Student: What surface does the binder cover on this target, a condensation domain-containing protein from Mycobacterium marinum?

Tutor: A patch of helices, strands and a loop, where leucines mix with charged residues. All structures and outcomes here are predictions, plausible but not verified by measurement.

Student: The target's sequence is: VVLHLDGPLDTEALRAALDDLITRHETLRTRFSTTSEGIGYQDILTPNQANLSWHVVDARGWTPQHLHTAIDEATNYHFDLAAEIPIRATILHTAPHQHVLVLLIHRIAADGWSLGPLARDLDTAYTARLHGHPPAWVPLPVHY

The starting nanobody, numbered sequentially rather than by an antibody scheme, is: EVQLVESGGGLVQAGGSLRLSCVASGITYGLAYMAWYRQPPGNERDWVATIFLAIASYADSVKGRFTVSRDNAKNTLYLQMNSLEPEDTATYYCWDLIEGIWGQGTLVTVSS

The two are predicted to dock like this:
Amino acid sequence: VVLHLDGPLDTEALRAALDDLITRHETLRTRFSTTSEGIGYQDILTPNQANLSWHVVDARGWTPQHLHTAIDEATNYHFDLAAEIPIRATILHTAPHQHVLVLLIHRIAADGWSLGPLARDLDTAYTARLHGHPPAWVPLPVHY
Amino acid sequence: EVQLVESGGGLVQAGGSLRLSCVASGITYGLAYMAWYRQPPGNERDWVATIFLAIASYADSVKGRFTVSRDNAKNTLYLQMNSLEPEDTATYYCWDLIEGIWGQGTLVTVSS
Repeated sequence: VVLHLDGPLDTEALRAALDDLITRHETLRTRFSTTSEGIGYQDILTPNQANLSWHVVDARGWTPQHLHTAIDEATNYHFDLAAEIPIRATILHTAPHQHVLVLLIHRIAADGWSLGPLARDLDTAYTARLHGHPPAWVPLPVHY
Repeated sequence: EVQLVESGGGLVQAGGSLRLSCVASGITYGLAYMAWYRQPPGNERDWVATIFLAIASYADSVKGRFTVSRDNAKNTLYLQMNSLEPEDTATYYCWDLIEGIWGQGTLVTVSS
């Protein structure tokens, strides 16, 4: 998803909220590997092993064409599901209170029906981190 | 089933204020990504404001006059409209960007 945010964004709170989301949702910290026999399996990382691909770019003073190209490149990123977790974030600082957030979640980790819970959880975690504390979550009712 | 119902529209004189409400029912995921649109008589729907992650964005024509907010405990999205002008006359709609649904709209008429 590509979001044009016009207002103060706390990037440290957003980063912490994304880490909270990855901690809560196992599918966001799962790699999809194969055995030497070609059989697919899931490798669920611990939260400490899961490294979010987090990119903050100073885009102030960029031409509109330069900005458009960078957004397209960030949006068209191709995941290596065996080597990385299926979530990636790019934040482009376009002006002091203007940002573009490119948040990619591979469909294998989130289908159209699970997008709602992820959006709610991200909103909850960001709000908590803005106030300087982790989210107070009820454990997920479903697990693998 | 998710439903959005707007209310709070009406007739107001220029310079006045109104607060619109959009009540969501059937939502299990909260009001994480919501917008307000308006359709002036005989025209297309125009974007007014969006809220995501408690960050609001506004169309240039309403900046400084309109404020979007939400109350997740009541599943309600608000649009506070101040310093209303005749050009603000329109049917106002809420839009849930996650579910991809529109409300039925509430008419705002601003008289000079």

What does Y to R at position 33, in CDR1, do?

Tutor: It ranks lower than the starting design. Neither has a reliable binding pose, so contacts cannot explain the cost of trading an aromatic ring for a positive charge. The start remains the best design so far.

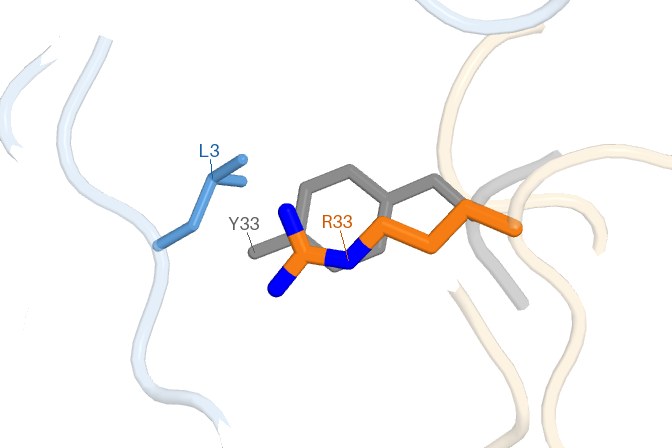
Y to R at position 33 near target L3, with the old side chain gray, the new one orange and target residues blue. Here and below, any dashes link polar atoms that lie close in one sampled model; the description keeps to bonds found in a majority of the models.

Student: And I to L at position 55, in CDR2?

Tutor: The modelled interface improves greatly, making this the best design so far. Where there was no dependable pose, L55 now rests against target L5, L9 and Y126. Leucine branches farther from the backbone than isoleucine, which probably suits the shape of this hydrophobic cluster. The replacement is carried forward.

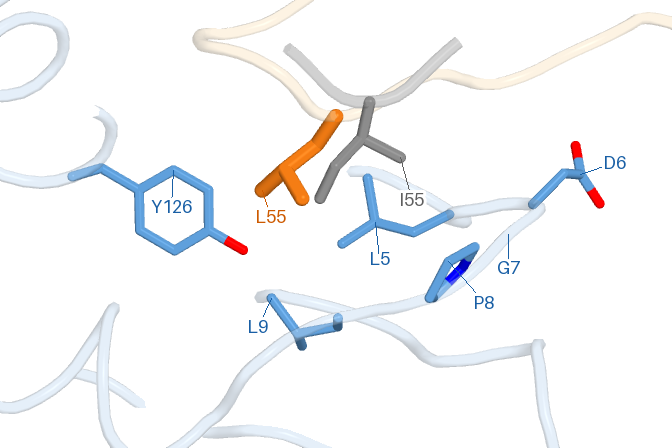
I to L at position 55, with target L5, L9 and Y126.

Student: What about L to F at position 53 together with L to S at position 55?

Tutor: That variant scores far below the best design so far. Binder L53 lies against target L122, D123 and Y126, next to the cluster L55 touches, and with both replaced the pose becomes uncertain. Phenylalanine may crowd the helix, or serine may leave hydrophobic surface uncovered; the pair cannot tell us which.

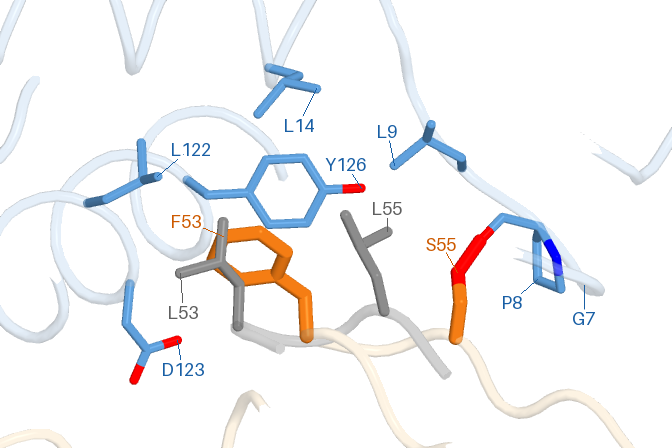
L to F at position 53 and L to S at position 55, with target L9, L122, D123 and Y126.

Student: How does Y to D at position 29, in CDR1, fare?

Tutor: The predicted effect is strongly negative. Binder Y29 sits on target G116, where the absence of a side chain lets a ring approach the helix. With aspartate, no convincing pose emerges, perhaps because nothing in this variant makes up for the lost packing.

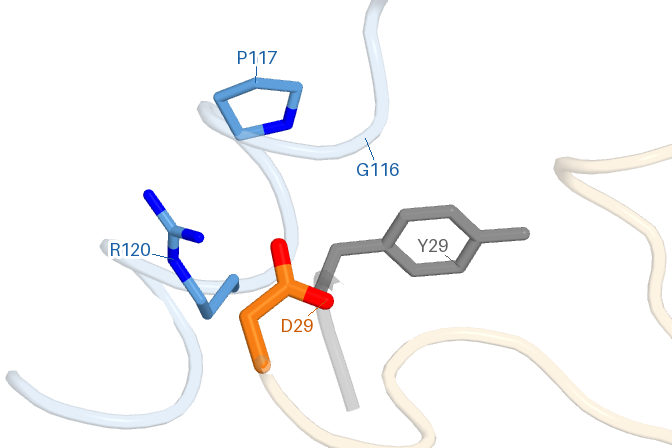
Y to D at position 29, laid onto the earlier design's pose, with target G116, P117 and R120.

Student: And Y to W at position 29?

Tutor: It ranks much lower. Tyrosine's contact with target G116 again gives way to an unresolved pose. An aromatic ring is evidently not enough, and tryptophan's larger one may fit poorly here.

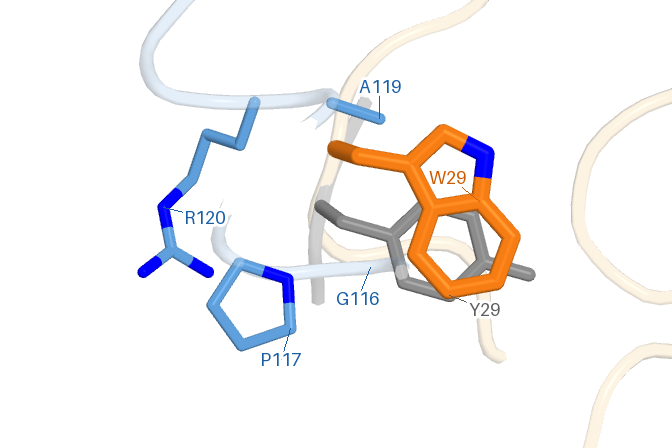
Y to W at position 29, with target G116, P117 and R120.

Student: What happens with I to S at position 98, in CDR3?

Tutor: The modelled interface deteriorates sharply. Isoleucine presses against target G116, whereas serine only grazes L115, G116 and A119. Binder Y29 gains contact with target P117, but binder Y33 leaves target V1, and binder Y58 loses its backbone hydrogen bond to target D6. A sizeable hydrophobic side chain here seems to steady distant contacts too.

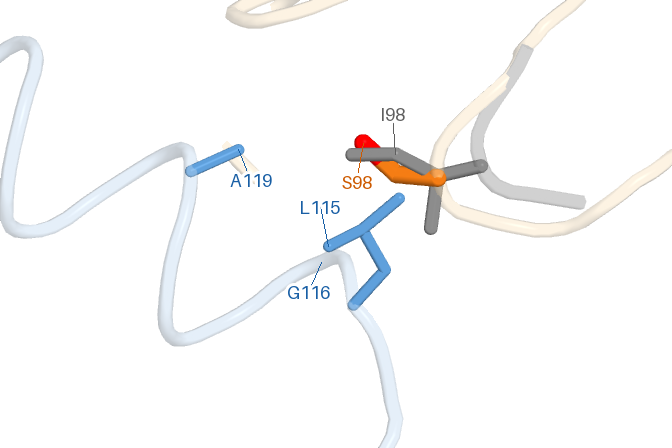
I to S at position 98, with target L115, G116 and A119.

Student: What of T to A at position 50, in CDR2?

Tutor: It is computed to be very unfavorable. Threonine only brushes target L3, yet the alanine variant has no trustworthy pose. So faint a contact hardly explains that; threonine may help support the binder's own loop.

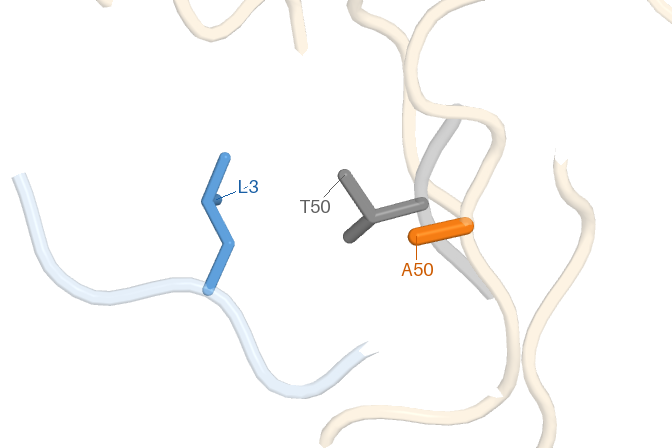
T to A at position 50, with target L3.

Student: And S to N at position 57, also in CDR2?

Tutor: This scores well below the best design so far. Serine hydrogen-bonds to the backbone of target H4, on a strand, and with asparagine the pose is in doubt. Asparagine can form hydrogen bonds too, but its longer side chain probably mismatches the spacing.

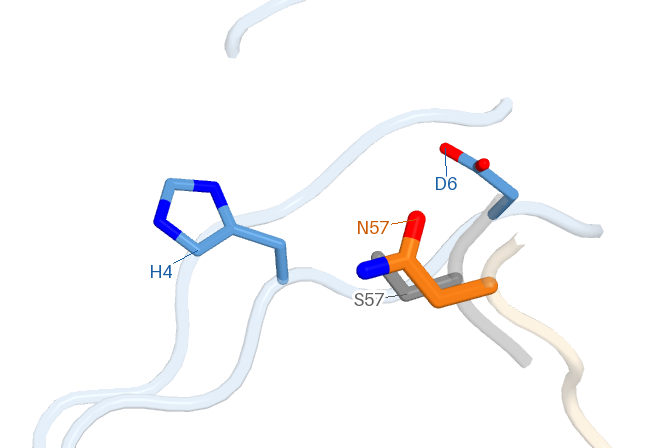
S to N at position 57, with target H4 and D6.

Student: How about L to V at position 55?

Tutor: It ranks lower. Valine keeps target L9 and touches G7, but gives up L5 and Y126, and the pose shifts. Target A119 loses binder A32 while gaining packing from binder Y29 and Y33, plus a hydrogen bond from Y33 to its backbone. Meanwhile, Y33 leaves target V1, and binder A56 loses its backbone hydrogen bond with target D6. Valine is shorter than leucine and branches early like isoleucine, suggesting that reach and shape both matter.

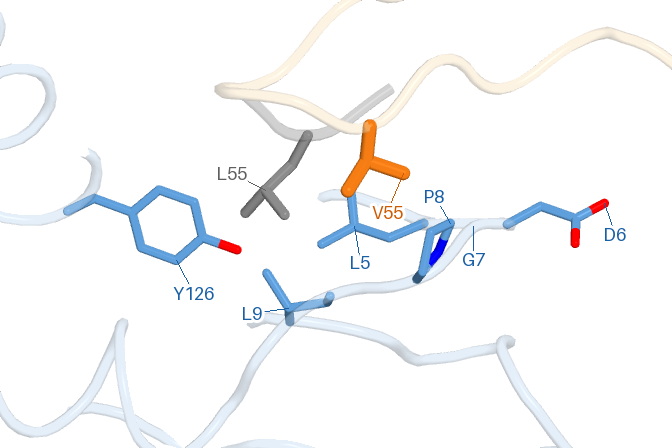
L to V at position 55, with target L5, G7, L9 and Y126.

Student: What does S to P at position 57 do?

Tutor: Its predicted effect is heavily negative, and the binder has no settled placement. Proline lacks the hydroxyl that serine offers the backbone of target H4, and it constrains the binder's own backbone. Together with asparagine, this suggests a need for a small hydrogen-bonding side chain.

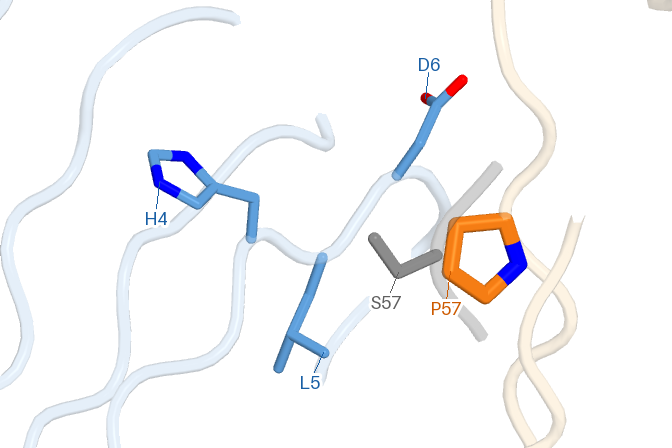
S to P at position 57, with target H4, L5 and D6.

Student: And Y to F at position 29 with Y to H at position 58, in CDR2?

Tutor: The pair ranks far lower. Binder F29 keeps target G116 and adds P117 and R120. Binder H58 retains the backbone hydrogen bond to target D6 and swaps tyrosine's packing on it for another hydrogen bond. However, binder F52 loses target L101, and binder I98 loses target G116. Those losses may outweigh the gains, though neither replacement can be blamed alone.

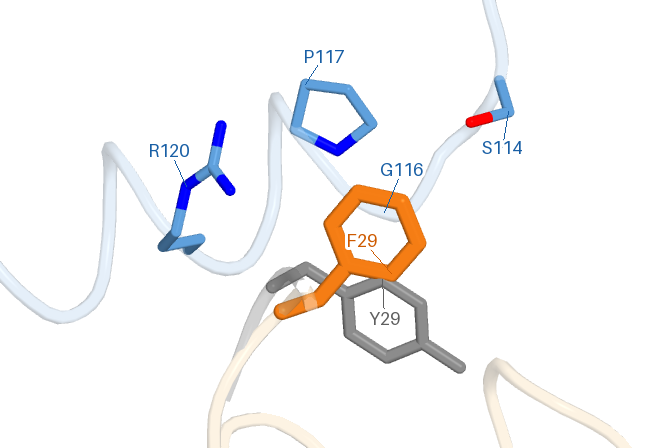
Y to F at position 29, with target G116, P117 and R120.

Student: What about Y to D at position 29 with A to P at position 32, both in CDR1?

Tutor: The modelled interface improves, and this becomes the best design so far. Binder D29 lies against target R120 instead of G116. P32 keeps alanine's contacts with target A119 and D123 and adds R120, although binder T28 loses its backbone hydrogen bond to R120.

Since the same aspartate fares badly alone, proline makes the difference between those two variants, perhaps by stiffening the loop and holding the negative charge near the arginine. Proline is not tested alone, so aspartate's contribution is unknown. Both are carried forward.

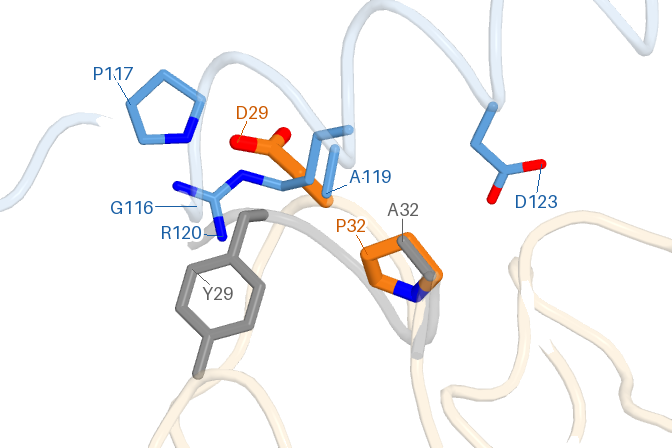
A to P at position 32 and Y to D at position 29, with target A119, R120 and D123.

Student: And L to E at position 97, in CDR3?

Tutor: It is computed to be favorable and is kept in the best design so far. Neither leucine nor glutamate touches the target consistently, so contacts do not explain the gain. An effect on the loop's shape or solvent exposure is possible.

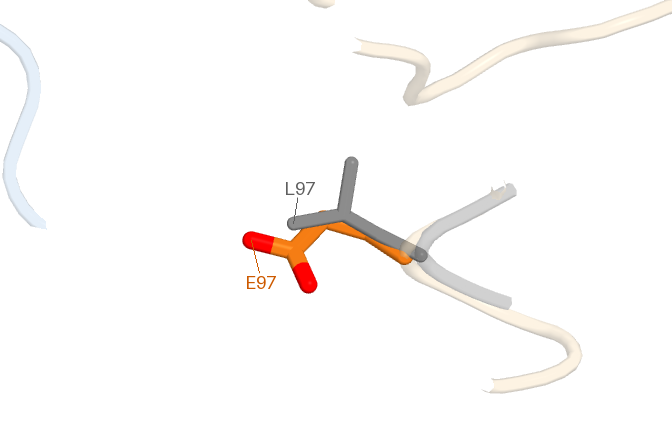
L to E at position 97, with no target residue close enough to be drawn.

Student: What happens with P to D at position 32 and A to F at position 56, in CDR2?

Tutor: The variant scores far below the best design so far and has no reliable pose. Binder P32 rests on target A119, R120 and D123, while binder A56 shares a backbone-to-backbone hydrogen bond with target D6. Aspartate might repel D123, or phenylalanine might obstruct the backbones' approach; their effects cannot be separated.

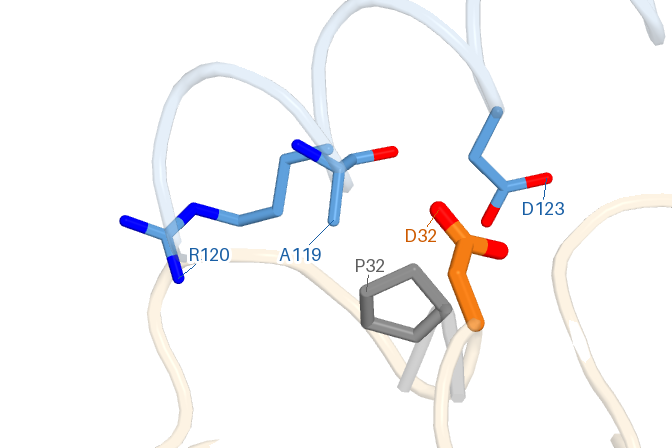
P to D at position 32, laid onto the earlier design's pose, with target A119, R120 and D123.

Student: And L to P at position 53?

Tutor: The modelled interface deteriorates severely. Leucine covers target L122, D123 and Y126, whereas proline leaves the placement uncertain. It probably reaches too little of the helix and may distort CDR2.

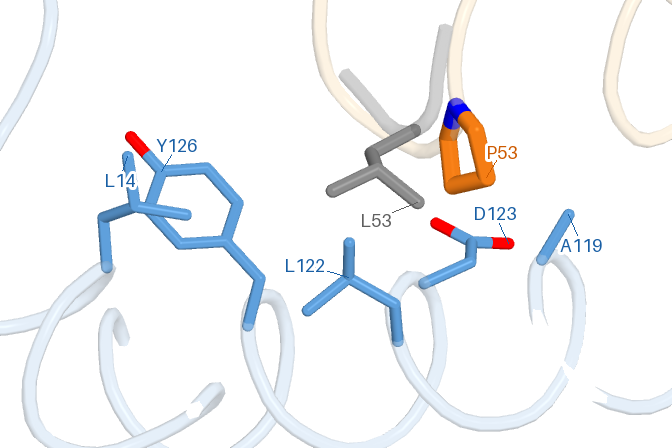
L to P at position 53, with target L122, D123 and Y126.

Student: Which design is best overall?

Tutor: The one with I to L at position 55, Y to D at position 29, A to P at position 32 and L to E at position 97. It ranks far higher than the start, with a confidently predicted interface.

Its sequence is: EVQLVESGGGLVQAGGSLRLSCVASGITDGLPYMAWYRQPPGNERDWVATIFLALASYADSVKGRFTVSRDNAKNTLYLQMNSLEPEDTATYYCWDEIEGIWGQGTLVTVSS

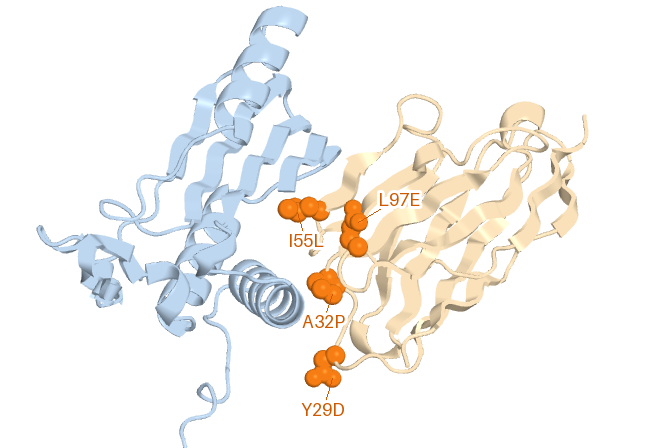
The final complex, with the target pale blue, the binder pale orange and side chains that differ from the start as orange spheres.

Student: So what does this target want from a binder?

Tutor: The predictions favor a hydrophobic CDR2: F52 on target L3, L101 and L103, leucine at 53 against the helix, and leucine at 55 among target L5, L9 and Y126. Beside these, binder A56 and Y58 hydrogen-bond through their backbones to target D6, and a small serine at 57 reaches the backbone of target H4.

Around that core, they favor P32 paired with D29, T50, E97, Y33 on target V1, and a hydrophobic I98, now against target L115. The framework adds polar contacts that no variant tests: K63 forms a salt bridge with target D6, while R70 forms a salt bridge and N72 a hydrogen bond with target D123.

They disfavor early branching at binder position 55, proline at 53 or 57, asparagine at 57, smaller side chains at 50 or 98, and tryptophan or a lone aspartate replacement at 29.